User: A phenylalanine stands beside another in a loop of this target, a collagen-like protein from Flavobacteriaceae. How does the starting minibinder meet it?

Target sequence: MKKIFTLLFMSVFALTSCSNDGPQGPPGPPGPQGPPGPGGGDAEIGTVIDLVGTFNAANDYSLLLDFNEENIEVFESDAVLVYMKTGEDGTADGAPVEVFRMLPQTYYINGEALQYNFDFTFFDVLIFLDGTVDLASLDTDYTNDRVFRVVIVPAEFAETMDTLNIDAVLKSLDIQEMDIKKANF

Starting binder: MKKEISDENKKEGIEILKKLGLLSEEEEKELKKIIEEKESDAKFMLKIQIAVRGRGVKLDVQTLAKAILYGARLAVKDGKLVVVEEKEKN

Predicted starting complex, target first:
Amino acid sequence: MKKIFTLLFMSVFALTSCSNDGPQGPPGPPGPQGPPGPGGGDAEIGTVIDLVGTFNAANDYSLLLDFNEENIEVFESDAVLVYMKTGEDGTADGAPVEVFRMLPQTYYINGEALQYNFDFTFFDVLIFLDGTVDLASLDTDYTNDRVFRVVIVPAEFAETMDTLNIDAVLKSLDIQEMDIKKANF
Amino acid sequence: MKKEISDENKKEGIEILKKLGLLSEEEEKELKKIIEEKESDAKFMLKIQIAVRGRGVKLDVQTLAKAILYGARLAVKDGKLVVVEEKEKN
């Protein structure tokens, strides 16, 4: 009998053709200059985006972050972390301090489970409701205008972070909260 | 990101899922419309996930996305959608 070639379902070649160069700055000469120093890394370390959306029957109780529509590059070696805003704790600089908790998060409503969870692929992050609760019966506090923070970083970089602490994650990425991109769904 | 699902692999995925009883005629039409209108791969994959999960079939989203991306064959085994390992390519 001839040997039969096994279909090798390989994890894909992540072509690393990054299009994220920073603009070249003109170092040295007098005049207006951009701040790019030579020799710095040109690739983004990570992407952080906030999603605001409402879960209902029309969207099958799910929010889709489409990487191509948001111009987000994702590599095979990236990890995705999702945090949900669960409240506010005090104020800073005249604004409330937002509290985020890492998904999944599970709540019990009259003995039935409601879970906020997520999946991701090379194409997207999907944030969705799950559990034993009747989703159509949920109070709007659980479904409307929910805020999520999506963090996309190299997996090896994520291993060096306290990923349960979104403030630590933002510090590690050198990202200011005021500069986080927001998208409405 | 350079990974895109070819229209050929999208159509093949639809036919495989239809043969497995995992797509209604309406769902098939919606998926074909996504292809014709050049909507995103993410929307295409989302419609498949909804159809499969709506029938109580378990799936691994990343595995499904890769299987459709590369034109791999699928089956339902023990209530789960899985990739069929083949000795020859189709």

Advisor: That residue is the target's F123, and the binder's I5, D41, A42, M45 and A65 gather around it. Its neighbor F122 meets the binder's M1, K3 and K66, while binder helices 3 and 4 reach across nearby target strands. All structures and binding effects here are computed predictions, not measurements.

User: What does A67I do in the binder's helix 4?

Advisor: It ranks worse than the start. A67 has no lasting contact with the target, and with isoleucine the binder cannot be placed reliably. The contacts do not explain the loss.

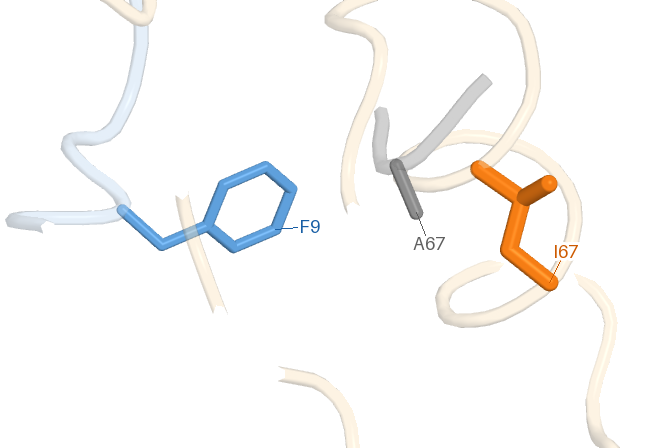
A67I overlaid on the earlier pose near target F9, with the old side chain gray, the new one orange and target residues blue. Only one of the repeated predictions is pictured each time, with dashes for its possible hydrogen bonds; the description keeps to bonds found in a majority of the models.

User: And K66V in that helix, with E88W in a loop?

Advisor: The pair brings a predicted loss. K66 rests against target F122, whereas E88 has no regular partner on the target. Valine may be too short to reach the ring, but the new pose is uncertain and either substitution could be responsible.

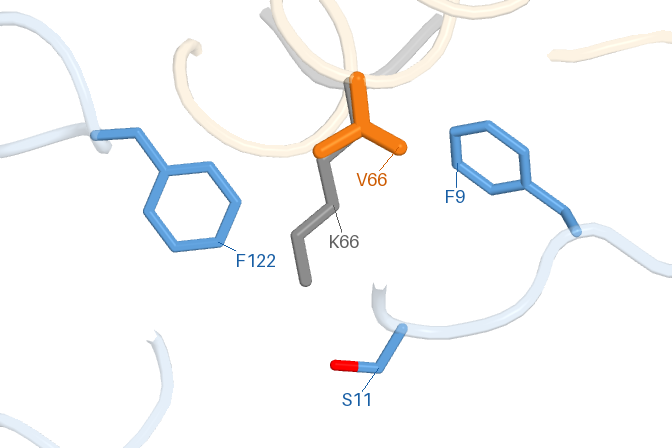
K66V on the earlier pose, with target F9, S11 and F122.

User: How about A42N with Q62K?

Advisor: This design ranks worse. A42, in helix 3, nestles against target D66, F123 and D124, and Q62, in helix 4, hydrogen-bonds to the backbone of target F120. Crowding or a broken hydrogen bond is plausible, though no dependable pose distinguishes them.

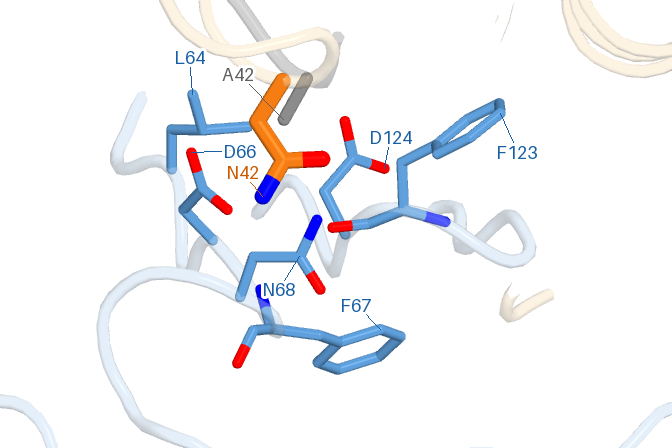
A42N on the earlier pose, with target D66, F123 and D124.

User: What happens with A65F?

Advisor: A loss is predicted. The methyl group of A65, in helix 4, lies against target T121 and F123. A phenyl ring probably needs more room than that spot offers, although its placement is unresolved.

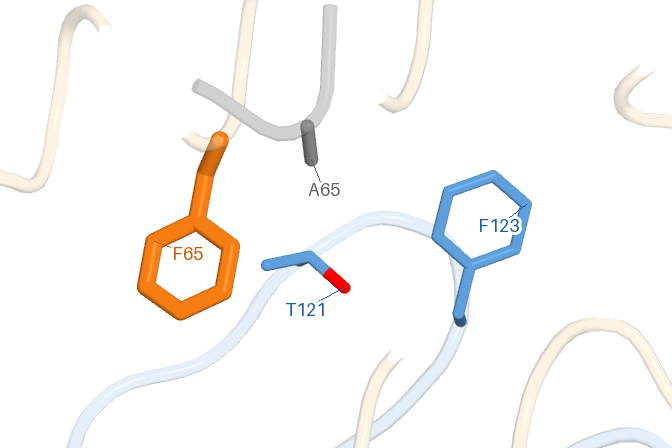
A65F on the earlier pose, with target T121 and F123.

User: What about L46A in helix 3?

Advisor: It ranks better and becomes the running best. Leucine touches target L126; with alanine the binder shifts, and the position meets both L64 and L126. Binder K47 gains a salt bridge to target D60, Q49 reaches L126 and K3 reaches F123, while A42 leaves target D124 and A65 leaves F123. The smaller side chain seems to let the helix settle more favorably on the strands.

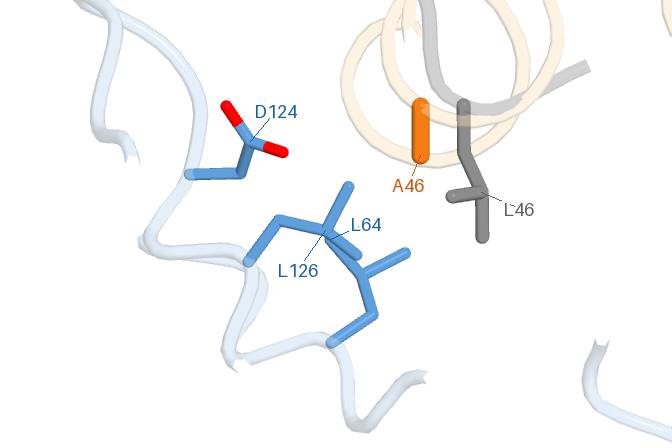
L46A with target L64, D124 and L126.

User: With A46 kept, how do I50K and V82F fare?

Advisor: Far worse than the running best. I50, in helix 3, leans on target D60, while V82, in strand 2, makes no consistent target contact. Lysine could in principle pair with the aspartate, but no reliable pose emerges, and the two effects cannot be separated.

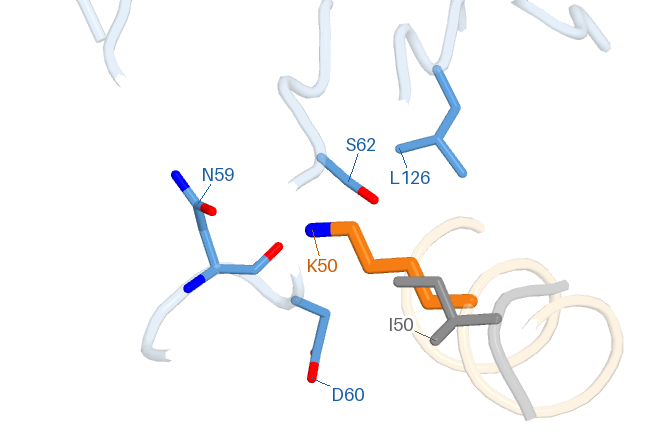
I50K on the earlier pose, with target N59, D60, S62 and L126.

User: And Q49R in helix 3?

Advisor: It gives a large predicted loss. Q49 lies against target L126. With the longer, charged arginine, the complex is too uncertain to show why.

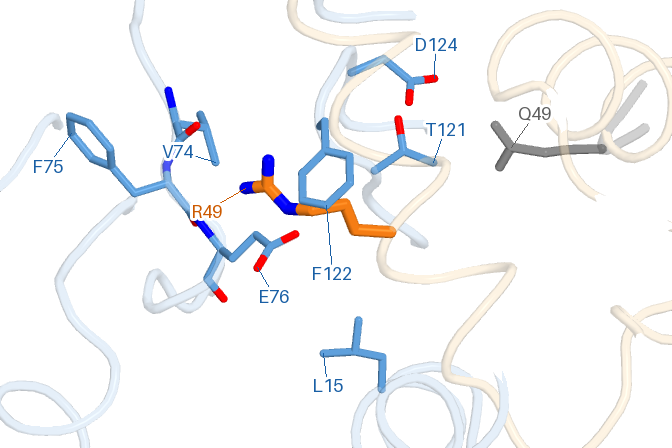
Q49R on the earlier pose, with target T121, F122 and D124.

User: What does V61A do in helix 4?

Advisor: It brings a large predicted gain and joins L46A in the running best. Valine sits against target D119 and T121. Alanine gives up T121 but keeps D119, adding a backbone hydrogen bond to it. As the binder shifts, A42 regains target D124, and Q62 moves its hydrogen bond from the backbone of target F120 to that of F122. Removing valine's branches may let the backbone approach more closely.

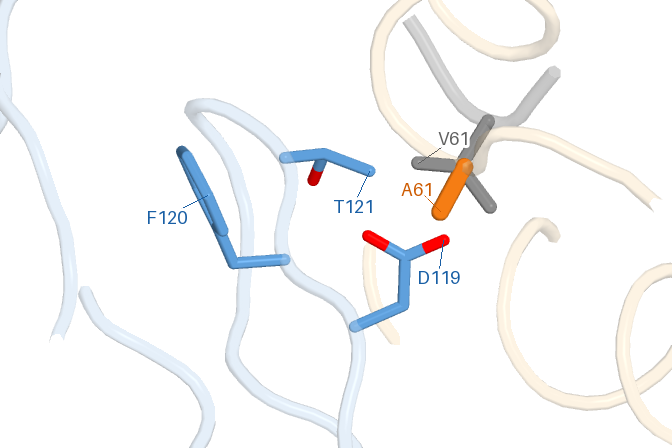
V61A with target D119, F120 and T121.

User: How does Q49R do on this new background?

Advisor: The design ranks far worse. Glutamine still touches target L126, and arginine again leaves the binder's placement in doubt, so A61 is not enough to accommodate it.

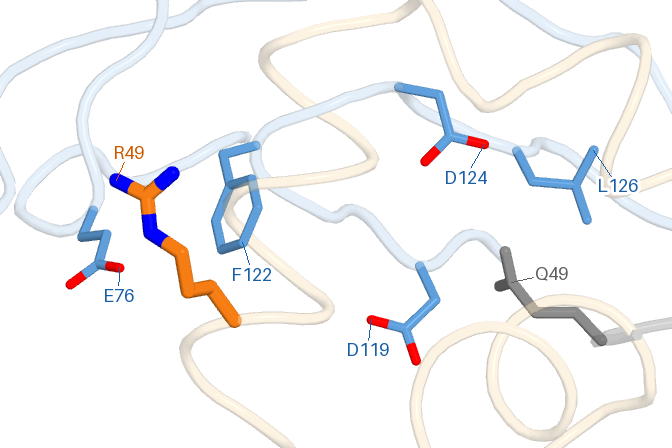
Q49R on the earlier pose, with target D119, D124 and L126.

User: And L69S in helix 4?

Advisor: The predicted loss is large. Leucine covers target F122, whereas serine only grazes F123. The binder moves, and its Q62 and K66 also stop packing against F122. A small polar side chain is probably a poor replacement for leucine beside an aromatic ring.

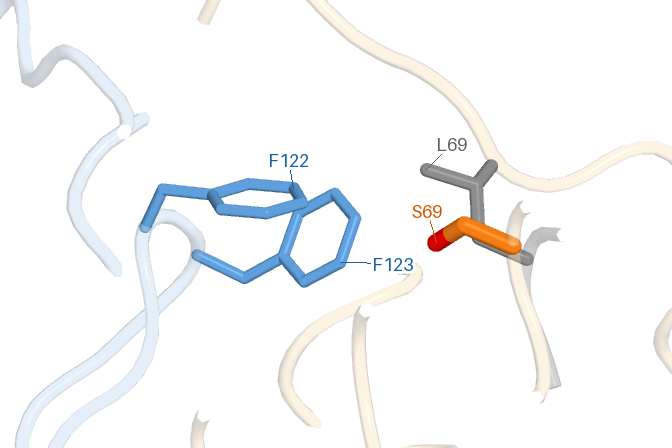
L69S with target F122 and F123.

User: What about A42I?

Advisor: It ranks far worse. In the running best, A42 fits among target L64, D66, F123 and D124. Isoleucine yields no trustworthy pose, which suggests that its branched side chain overfills the space.

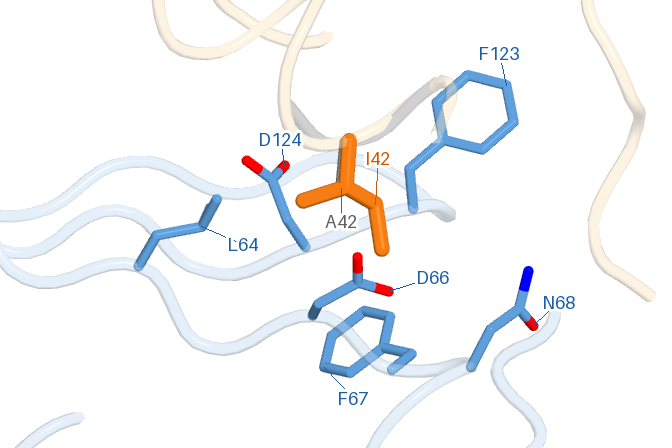
A42I on the earlier pose, with target L64, D66, F123 and D124.

User: And A42L together with I50M?

Advisor: Together they give a large predicted loss. They replace that enclosed alanine and the isoleucine beside target D60, and the resulting arrangement is unclear. Crowding at 42 would agree with A42I, but methionine may contribute.

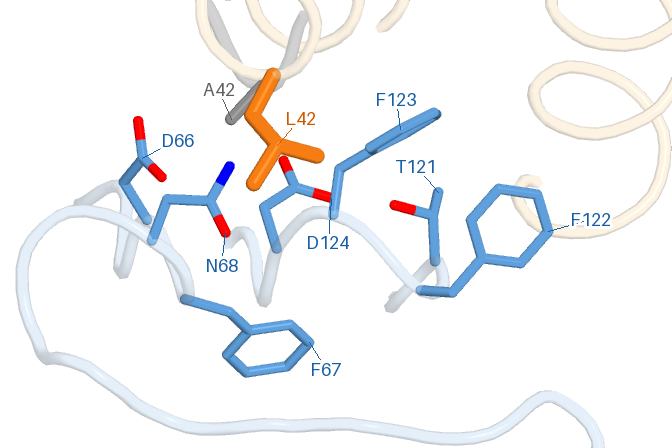
A42L on the earlier pose, with target D66, F123 and D124.

User: How do K3Y and A61Q fare?

Advisor: That design ranks far worse. In a shifted pose, tyrosine in the binder's opening loop keeps lysine's contact with target F122 and adds F123. Glutamine still touches target D119 but lacks alanine's backbone hydrogen bond. This fits a preference for a small residue at 61, although neither substitution is isolated.

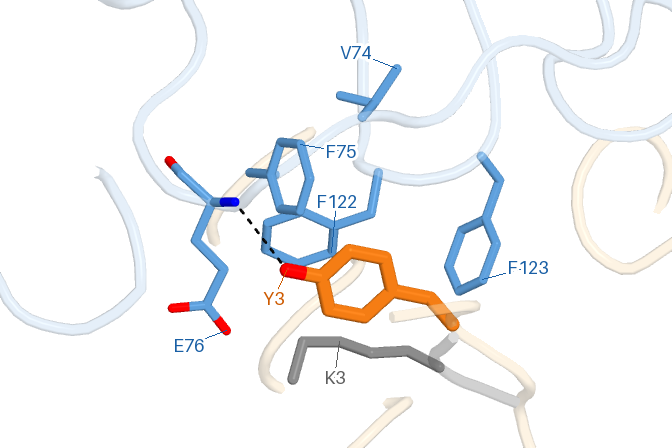
K3Y with target V74, E76, F122 and F123.

User: What does the loop substitution L59K do?

Advisor: A large loss is predicted. L59 only brushes target D119, and with lysine there is no convincing pose. So faint a contact does not explain the result.

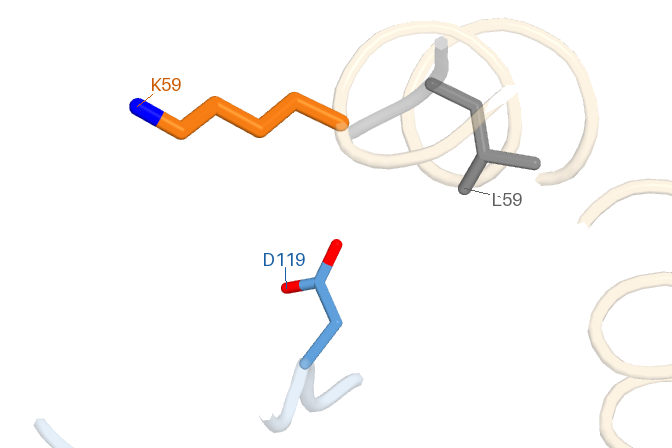
L59K on the earlier pose, with target D119.

User: What about Q49R with G54K, both in helix 3?

Advisor: The pair ranks better, and both enter the running best. R49 keeps glutamine's contact with target L126 and adds salt bridges to D119 and D124, a good charge match. K54 skims target D60, where glycine has no stable contact. Since Q49R alone ranks far worse on the same background, G54K makes the difference when arginine is present. Replacing flexible glycine may steady the helix, but no design shows what G54K does alone.

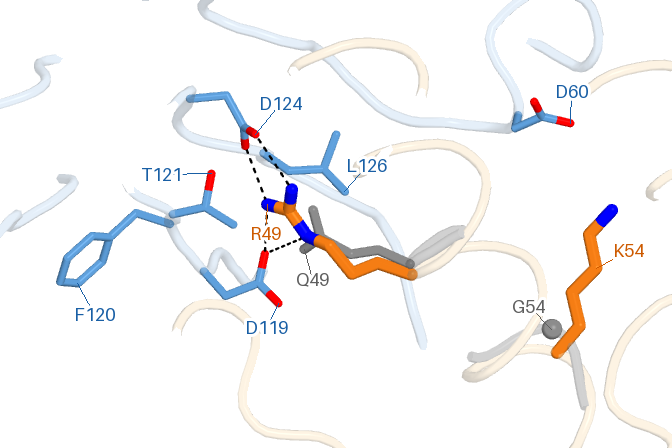
Q49R and G54K with target D60, D119, D124 and L126.

User: And I5A in the opening loop?

Advisor: It ranks worse than the running best. Isoleucine reaches target F123, and alanine does not hold that contact. Binder K3 also loses its salt bridge to target E76 and its contact with F122, so I5 may anchor the loop.

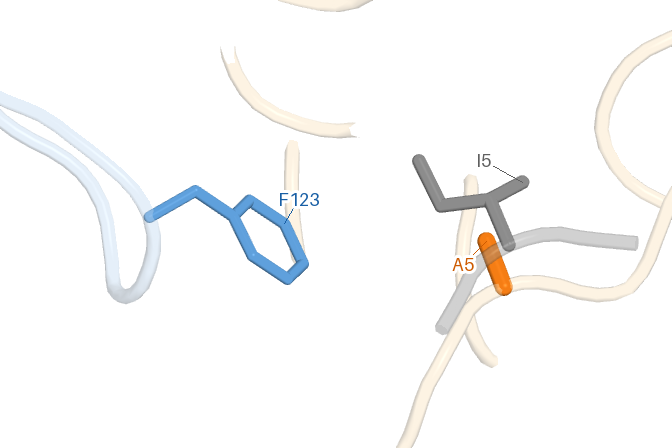
I5A with target F123.

User: How does A42Y do?

Advisor: It produces a large predicted loss. Tyrosine keeps alanine's neighbors and adds a hydrogen bond to target E69. However, binder S40 loses its hydrogen bond to target D66, and A46 parts from target L126. The ring may wedge the helix away from the strands.

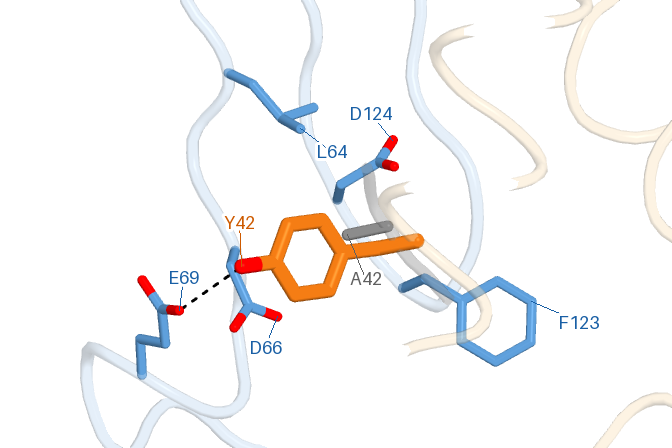
A42Y with target L64, D66, E69, F123 and D124.

User: And A65S?

Advisor: The ranking is essentially unchanged, and the running best keeps alanine. Both side chains touch target T121, although with serine, binder M45 slips off target F123. Alongside A65F, this suggests that size matters more than polarity here.

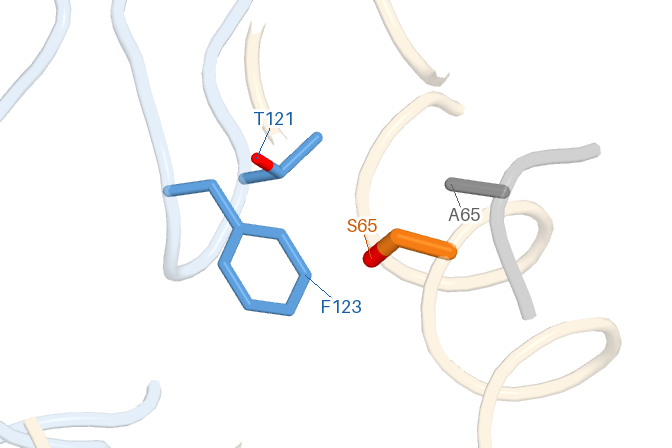
A65S with target T121 and F123.

User: Which design is best overall?

Advisor: The one carrying L46A, Q49R, G54K and V61A. It ranks far better than the start, and its interface is predicted with confidence.

Its sequence: MKKEISDENKKEGIEILKKLGLLSEEEEKELKKIIEEKESDAKFMAKIRIAVRKRGVKLDAQTLAKAILYGARLAVKDGKLVVVEEKEKN

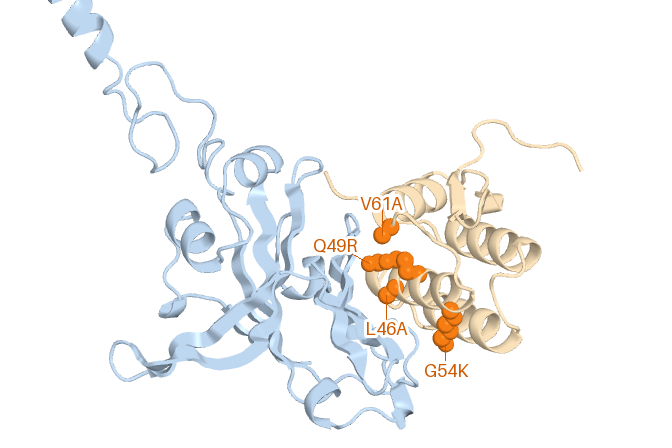
The whole final complex, with the target pale blue, the binder pale orange and side chains that differ from the start as orange spheres.

User: What does this target want from a binder?

Advisor: The predictions favor small side chains where the helices meet the target's strands: alanine at binder position 42 beside target D66 and F123, at 46 over L64 and L126, and at 61 against D119, with alanine or serine at 65 against T121. Near the target's F122 and F123, they favor keeping the larger hydrophobic binder residues I5 and L69.

Around that core, the preferred design answers the target's acidic residues with positive charge. Binder K3 pairs with target E76, K47 with D60, R53 with D119, and R49 with D119 and D124, though R49 is favored only alongside K54.

The predictions argue against bulk at 42, 46, 61 or 65, against trimming I5 or L69, and against isoleucine at 67 or lysine at 59. An added contact or an opposite charge nearby is not enough for a predicted gain; the helices apparently need room to sit close as well.